Substitutions in a nanobody against a HicB family antitoxin

The target is a HicB family antitoxin from a toxin-antitoxin system of Pseudomonadaceae.

Target sequence: MSRRALASVASDQEVAVPYQVSLSPEVAEAVRTSIDHSKQSWPEWVDLAISRLMRESKEERENLLADPKPGSRSGKQTLSFRIYPSTLQQIRQLAKENRSNMHTVLSHAFFMHALSTDLSA

Starting nanobody, numbered sequentially along the chain: QVQLVESGGGLVQAGGSLRLSCAASGRISRILFMGWFRQAQGKEREFVATILFSSGSTYYTNSVKGRFTISRDDATNTVYLQMNSLKPEDTAIYYCAARVSPPSPGSTRVGVKFYWGQGTQVTVSS

The predicted pose of the binder on its target:
């Protein structure tokens, strides 16, 4: 039996599920622009954004995520997308481990990834 | 049609402080956020800090968090970067940048624009 074959099958079979989050207009604009330019699917884009955050050390993630990101007072934009369940579990765990919340994790991860891709473009 | 004027760069000893300023003028009503990026010799330009105009929320790259503070004066549309506890690795050209929204709802401009300042050199000596 091949571990490569099993890992490939498991990776190919994860089915993305609907998810939505309300973000500040600035973050939502940056995210929409980034995914449009990347030509990636939403589940792939979100997974890369979380992976970028995971490259930080545990201490650096904790310091970053201790900065809460409340929604915009002038209004929120709802961002609807599909996400892999494994990515969603990672986000929940990051929020719990860093005494944070889903919105704060998503705001940091999404904005940082979007800005990174804009500079590369 | 946004013009950015940077100031405040210079030479400073390690452990010192500098404050960078960036004044925005022109069609400023569509600015979504302003921030600072930097480019050290031989490296790619990297994000440093931003401030979102609608909420006032701030974002920092990890290497500067706790040492740098971005702030905004709404009355003058000027953004500041207070740089404390400077290190030699902070040496770079610092660029002010502004992100603007599209001119009309539903339209997509070719490339969402960043407007960039000319850059200001920050040099931190041992």
């Amino acid at each position: 039996m091949s571990r490569r074959a099993l890992a490939s099958v498991a990776s190919d079979q994860e089915v993305a599920v609907p998810y939505q989050v309300s973000l500040s207009p600035e973050v939502a604009e940056a995210v929409r622009t980034s995914i449009d330019h990347s030509k990636q699917s939403w589940p792939e884009w979100v997974d890369l954004a979380i992976s970028r955050l995971m490259r930080e050390s545990k201490e650096e993630r904790e310091n970053l995520l201790a900065d809460p990101k409340p929604g915009s007072r002038s209004g929120k934009q709802t961002l609807s997308f599909r996400i892999y369940p494994s990515t969603l579990q990672q986000i929940r765990q990051l929020a719990k481990e860093n005494r944070s919340n889903m919105h704060t994790v998503l705001s940091h991860a999404f904005f940082m990834h979007a800005l990174s891709t804009d500079l590369s473009a | 049609q946004v013009q950015l004027v940077e100031s405040g760069g210079g030479l400073v000893q390690a452990g010192g402080s500098l404050r960078l300023s960036c004044a925005a003028s022109g069609r400023i009503s569509r600015i979504l956020f302003m921030g600072w990026f930097r480019q050290a010799q031989g490296k790619e330009r990297e994000f440093v800090a931003t401030i979102l105009f609608s909420s006032g929320s701030t974002y920092y790259t990890n290497s500067v968090k706790g040492r740098f503070t971005i702030s905004r004066d709404d009355a003058t549309n000027t953004v500041y970067l207070q740089m404390n506890s400077l290190k030699p690795e902070d040496t770079a050209i610092y660029y002010c940048a502004a992100r603007v929204s599209p001119p009309s709802p539903g339209s997509t401009r070719v490339g969402v624009k960043f407007y960039w300042g000319q850059g200001t050199q920050v040099t931190v000596s041992s």

Every structure and outcome here comes from a computational prediction, with nothing measured in the lab.

Relative to the starting design, L52N/S55H probably binds far worse. In the binder's CDR2, Leu52 rests against target Glu26 and Phe111, while Ser55 only grazes Glu26. The variant cannot be placed reliably on the target, so its new contacts are unknown. A polar asparagine plausibly suits the Phe111 ring less well than leucine does, though the histidine may also contribute. The starting design remains the current lead.

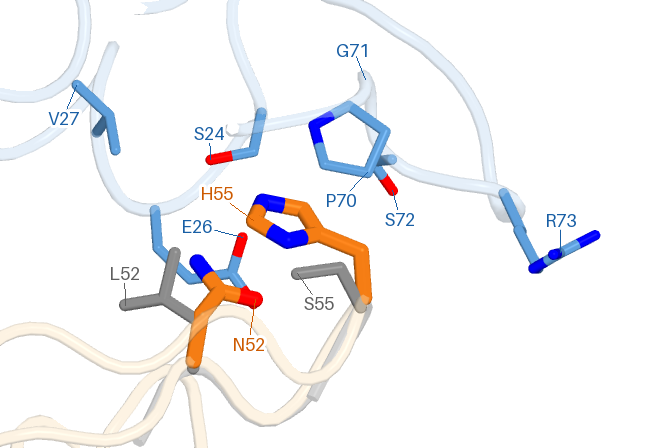
L52N/S55H laid onto the earlier pose near target Glu26, Val27 and Ser72, with old side chains gray, new ones orange and target residues blue. In every panel, a dashed line is a polar contact in that particular model; a bond that most other predictions lack is treated as absent in the text.

As a result of S55L/R99I, predicted affinity decreases sharply. Arg99 in the binder's CDR3 forms salt bridges with target Glu29 and Asp118, which isoleucine cannot make, and leucine puts a greasy group at the lightly engaged position 55. No dependable pose emerges to separate these possible costs, and neither substitution is kept.

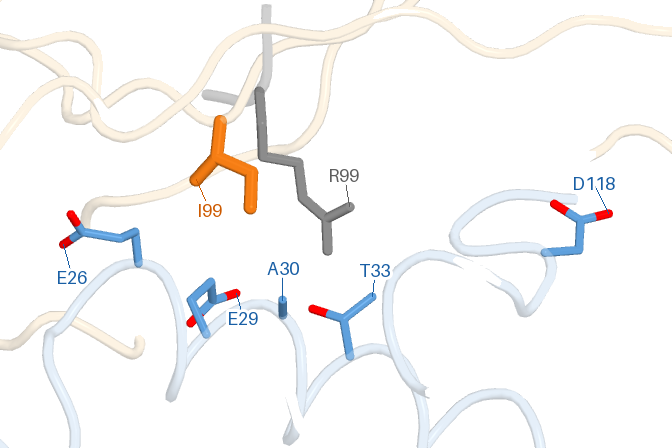
R99I, shown with target Glu29, Ala30, Thr33 and Asp118.

Against the current lead, T50M/L52Q likely loses on binding by a wide margin. Binder Thr50 in CDR2 brushes target Phe111 and Leu115, next to the surface that Leu52 covers. The variant's placement is uncertain. Methionine could crowd this hydrophobic patch, or glutamine could bring an unsatisfied amide into it.

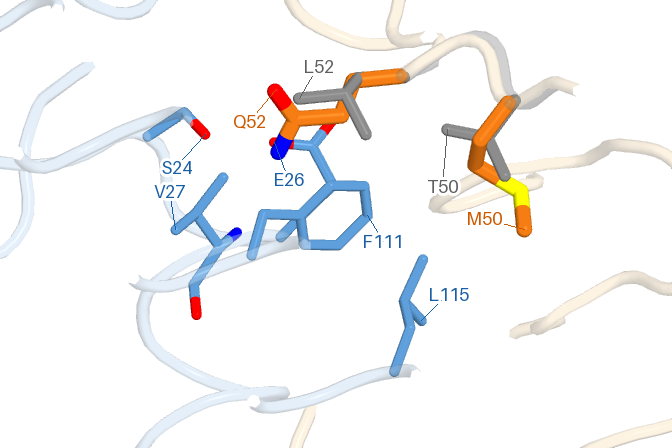
T50M/L52Q laid onto the earlier pose, with target Glu26, Phe111 and Leu115.

In silico, F53Y/S54P should greatly lower affinity for the target. Binder Phe53 and Ser54 make backbone hydrogen bonds to target Glu26, and the serine side chain bonds to it too. Proline has neither an amide hydrogen nor a hydroxyl, and it constrains the loop. That could explain why no convincing complex forms, although the tyrosine is not tested alone.

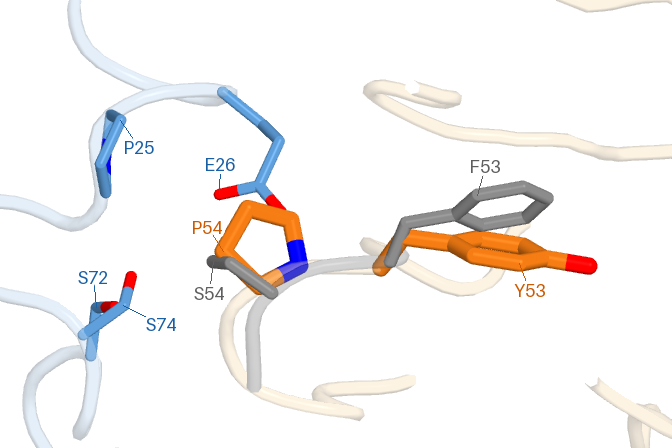
F53Y/S54P laid onto the earlier pose, with target Glu26, Ser72 and Ser74.

Relative to the current lead, L52Y/S55Q probably binds much worse. The packing of binder Leu52 against target Glu26 and Phe111 gives way to an unresolved pose. Tyrosine offers a ring for packing, but its hydroxyl may be hard to bury, and the longer glutamine at 55 could equally be responsible.

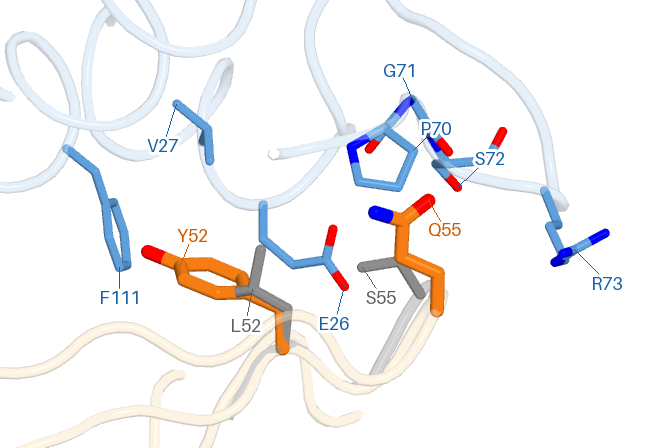
L52Y/S55Q laid onto the earlier pose, with target Glu26, Pro70, Ser72 and Phe111.

As a result of F114A, modelled affinity falls steeply. Binder Phe114 in CDR3 makes only glancing contact with target Leu115 and Asp118, yet the alanine variant has no reliable placement. Those contacts do not explain so large an effect. The ring may instead support the shape of CDR3.

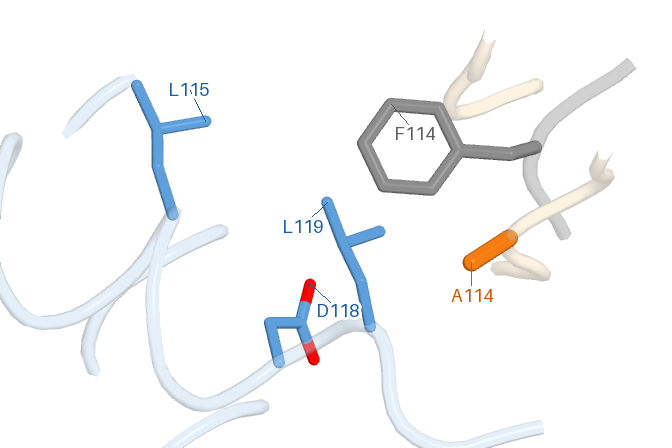
F114A, shown with target Leu115, Asp118 and Leu119.

Against the current lead, S55D likely wins on binding. Binder position 55 trades a faint contact with target Glu26 for an equally faint one with Ser24. Elsewhere, binder Val112 gains packing against target Glu29, and binder Arg109 comes near the like-charged target Arg32. Binder Leu32 and Tyr59 lose their packing against target Glu26 and His108, respectively, and binder Asn62 loses its hydrogen bond to target Glu56. These changes offer no clear reason for the gain. The variant becomes the current lead.

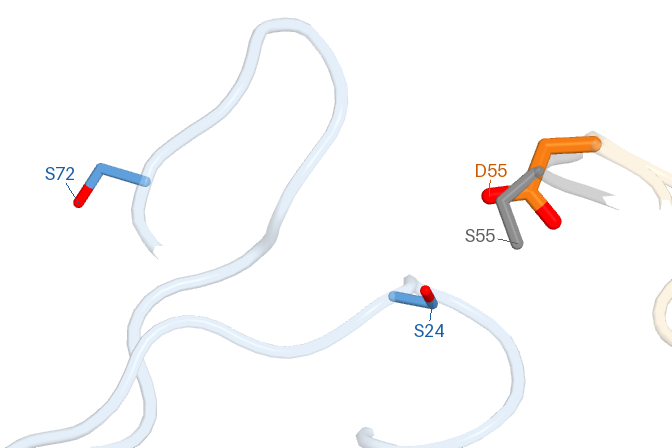
S55D, shown with target Ser24 and Ser72.

In silico, L32F/L52D should lower affinity severely. Binder Leu32 in CDR1 now only skims target Glu26 and Glu29, while Leu52 still lies against Glu26 and Phe111. The variant yields no trustworthy pose. A carboxylate beside Glu26 is a likely liability, though this pair cannot reveal what the larger residue at 32 does.

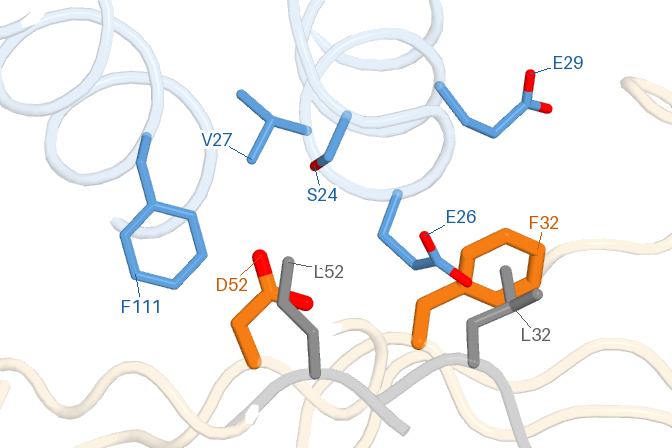
L32F/L52D, shown with target Glu26, Glu29 and Phe111.

Relative to the current lead, L52D alone probably binds far worse. The pose is again unresolved, so the aspartate is enough to cause a large loss without L32F. It presumably gives up nonpolar contact with target Phe111 while repelling target Glu26. The lead keeps Leu52.

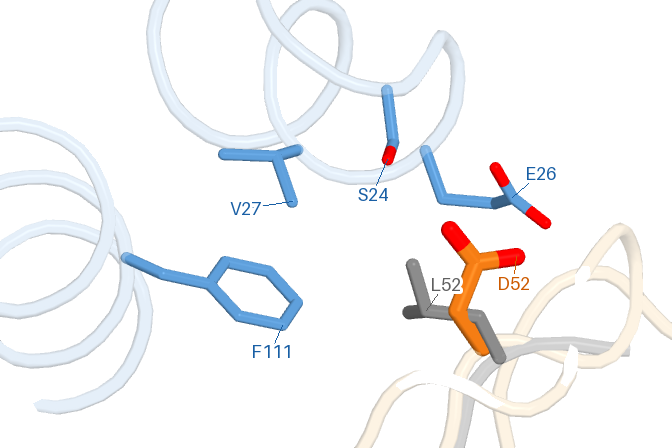
L52D laid onto the earlier pose, with target Glu26, Val27 and Phe111.

As a result of R109S/F114I, expected affinity decreases. In the binder's CDR3, Arg109 sits near target Arg32 and Phe114 leans on target Leu119, whereas neither replacement keeps a steady contact. The contacts of binder Leu32, Tyr59 and Asn62 that were lost with S55D return, but the variant still trails and is set aside. Taken with F114A, this suggests that losing the ring costs more than relieving the charge repulsion returns.

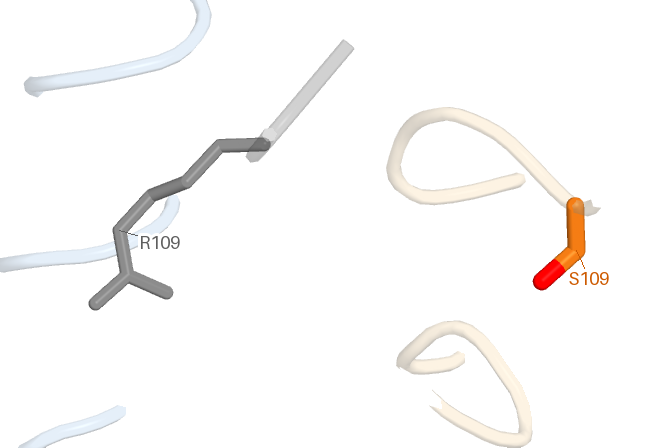
R109S, with the old binder laid onto the new pose and no target residue close enough to draw.

Against the current lead, Y59S likely loses heavily on binding. Binder Tyr59 in CDR2 spreads across target Val27, Lys69, Ser107 and Phe111. Serine keeps a hydroxyl but lacks the ring's reach and surface, and the variant finds no settled position. Broad packing by this side chain appears important to the interface.

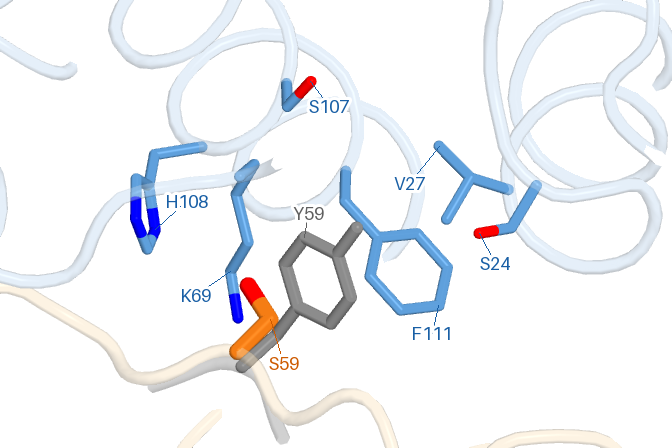
Y59S laid onto the earlier pose, with target Val27, Lys69, Ser107 and Phe111.

In silico, R30G/L52F should raise affinity for the target. Binder position 30 in CDR1 has no steady target contact before or after. Phe52 keeps the leucine's contacts with target Glu26 and Phe111 and also reaches Pro70 and Gly71 in a target loop.

The pose shifts as well. Binder Ser54 gains a hydrogen bond to target Ser72, while binder Asp55 settles against Ser72 and bonds to the backbone of target Arg73. In exchange, the backbone bonds from binder Ser54 to target Glu26 and from binder Thr58 to target Lys69 disappear, as does the packing of binder Tyr59 against target Val27. A larger, wholly nonpolar ring plausibly bridges the target's helices and loop, although an indirect effect of Gly30 cannot be excluded. Both substitutions join S55D in the current lead.

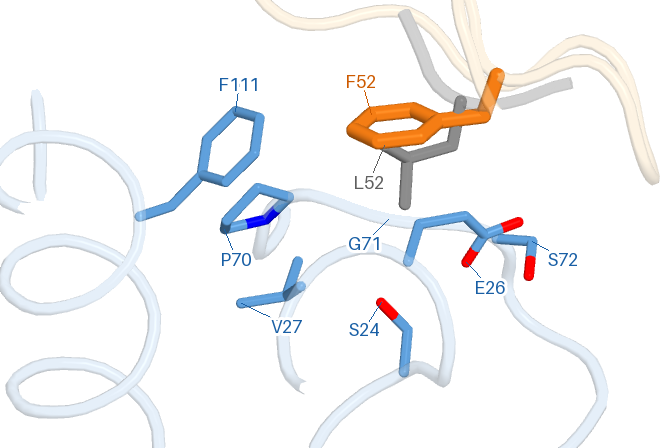
L52F, shown with target Glu26, Pro70, Gly71 and Phe111.

Relative to the current lead, F52K/V112L probably binds far worse. Binder Phe52 nestles among target Glu26, Pro70, Gly71 and Phe111, while Val112 in CDR3 lightly meets target Glu29, Thr33 and His37. The variant has no credible pose. Lysine might pair with Glu26, but it seems a poor replacement for the ring's packing. The leucine's share is unknown.

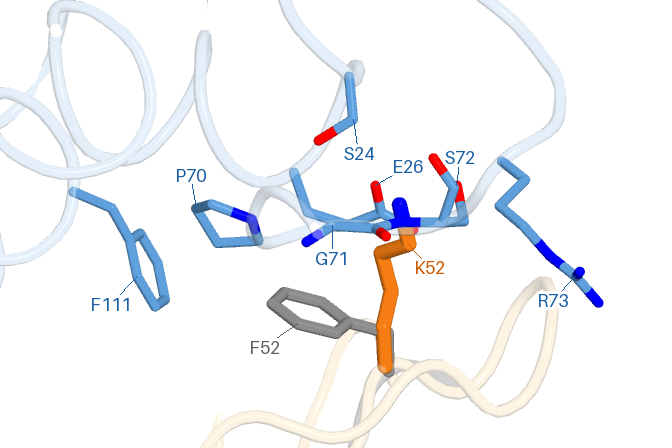
F52K laid onto the earlier pose, with target Glu26, Pro70, Gly71 and Phe111.

As a result of Y59W/R109Q, computed affinity drops a long way. Binder Tyr59 now lies against target Pro70, His108, Phe111 and Met112 and hydrogen bonds to His108. Binder Arg109, though still near target Arg32, has a salt bridge to target Glu29 and a backbone hydrogen bond to His37. Tryptophan may not fit the tyrosine's site, and glutamine cannot keep the salt bridge. With the pose uncertain, either could be the cause.

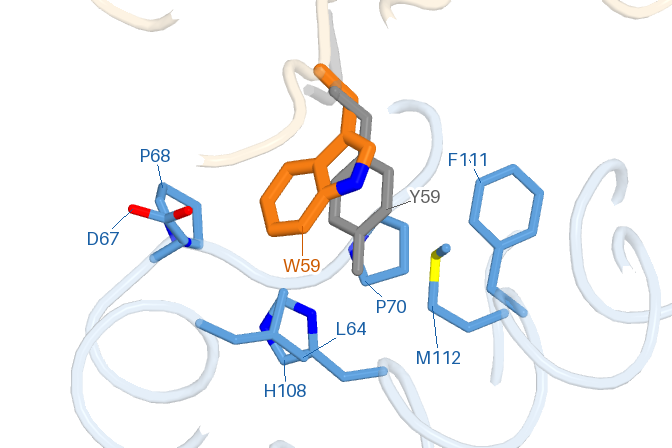
Y59W, shown with target Pro70, His108, Phe111 and Met112.

Against the current lead, L32T/Y59H likely loses badly on binding. Threonine shortens the binder side chain that meets target Glu29, and histidine offers a smaller, more polar ring to the site around target His108 and Phe111. No reliable complex is predicted. The result fits a preference for tyrosine at 59, without isolating it.

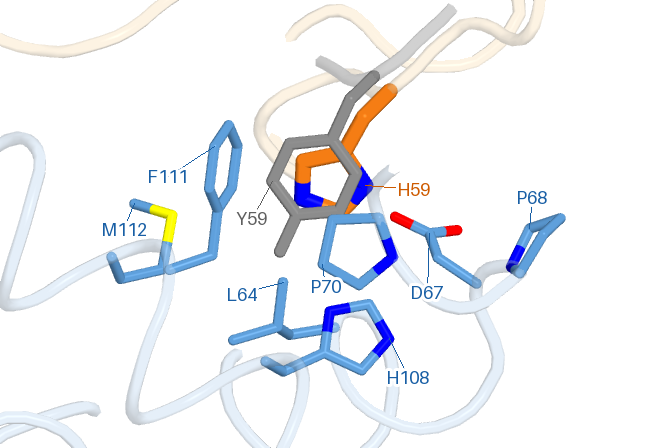
Y59H, shown with target Pro70, His108, Phe111 and Met112.

In silico, R99F/V112S should raise affinity for the target. Binder Arg99 gives up its salt bridge to target Asp118, and Phe99 lies along target Glu29, Ala30 and Thr33. Binder Ser112 replaces the valine's marginal contacts with packing and a hydrogen bond to Glu29. In CDR1, Leu32 gains contact with target Glu26 and Phe33 with target Ala30. Binder Arg109 loses its packing and salt bridge with Glu29 but also escapes target Arg32.

The ring may suit the helix surface around the small Ala30 while serine satisfies the neighbouring carboxylate. Neither substitution can be credited alone, but the loss with S55L/R99I now looks unlikely to reflect missing salt bridges only. Both are carried into the current lead.

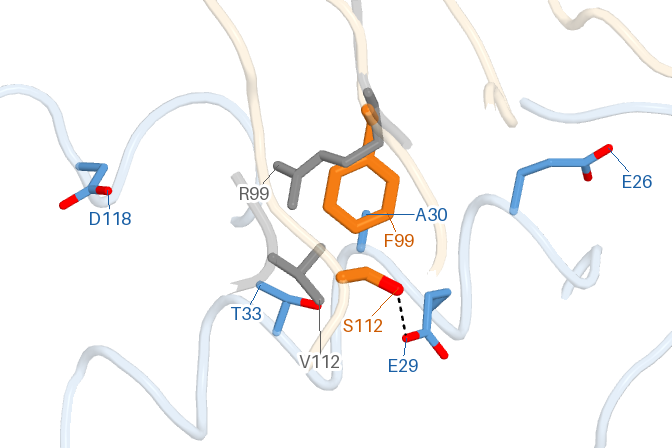
R99F/V112S, shown with target Glu29, Ala30, Thr33 and Asp118.

Relative to the current lead, F33N/D55S probably binds much worse. Binder Phe33 spans target Glu26, Ala30, Phe111 and Leu115, whereas Asn33 holds no steady contact. Binder Ser55 still touches target Ser72 but lacks the aspartate's bond to the Arg73 backbone. Binder Ser54 loses its hydrogen bond to target Ser74, and binder Ser57 gains one to the backbone of target Gly71. The lost aromatic packing is a plausible major cost, though reversing S55D may add to it. Neither substitution is kept.

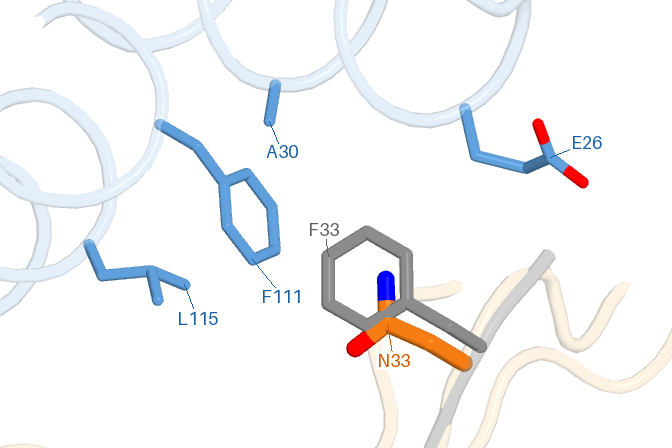
F33N, shown with target Glu26, Ala30, Phe111 and Leu115.

The best design overall carries R30G/L52F/S55D/R99F/V112S. It is predicted to bind far better than the starting nanobody, and its interface is modelled with confidence.

Final sequence: QVQLVESGGGLVQAGGSLRLSCAASGRISGILFMGWFRQAQGKEREFVATIFFSDGSTYYTNSVKGRFTISRDDATNTVYLQMNSLKPEDTAIYYCAAFVSPPSPGSTRVGSKFYWGQGTQVTVSS

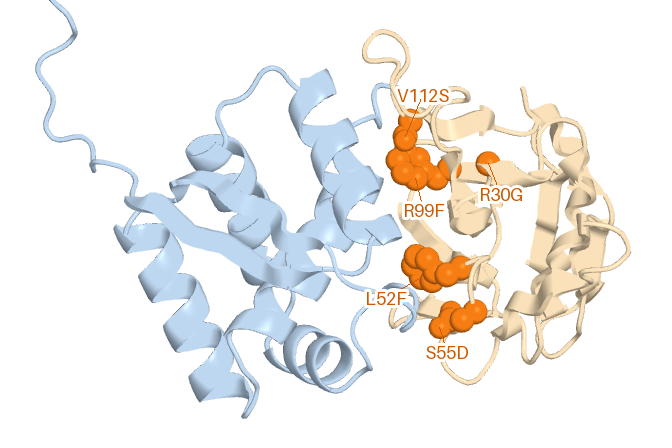
The whole final complex, with the target pale blue, the binder pale orange and the side chains that differ from the start as orange spheres.

The predictions favor a binder that covers the target's hydrophobic helix face at Phe111, Met112 and Leu115 with aromatic side chains. Binder Phe33, Phe52 and Tyr59 form this core, supported by Thr50 and the framework residues Phe37 and Phe47. Position 52 does best with a nonpolar side chain, either leucine or, in the better designs, phenylalanine. Position 59 favors tyrosine, which both packs broadly and hydrogen bonds to target His108. Binder Phe114 is worth keeping despite its modest contacts.

Around that core, the predictions favor short polar side chains. Binder Ser54 bonds to target Glu26, Ser72 and Ser74, and binder Asp55 to the target's Arg73 backbone. Along the target helix from Glu29 to Thr33, the favored binder pair is an aromatic Phe99 with a small, hydrogen-bonding Ser112. Framework Asn62 and Lys65 add polar links to target Glu60 and Asp67, though no variant tests them.

The clearest things to avoid, each predicted to be very costly alone, are aspartate at binder position 52, serine at 59 and alanine at 114. Paired substitutions argue less directly against other polar or charged residues at 52, tyrosine included, and against proline at 54, asparagine at 33, and tryptophan or histidine at 59.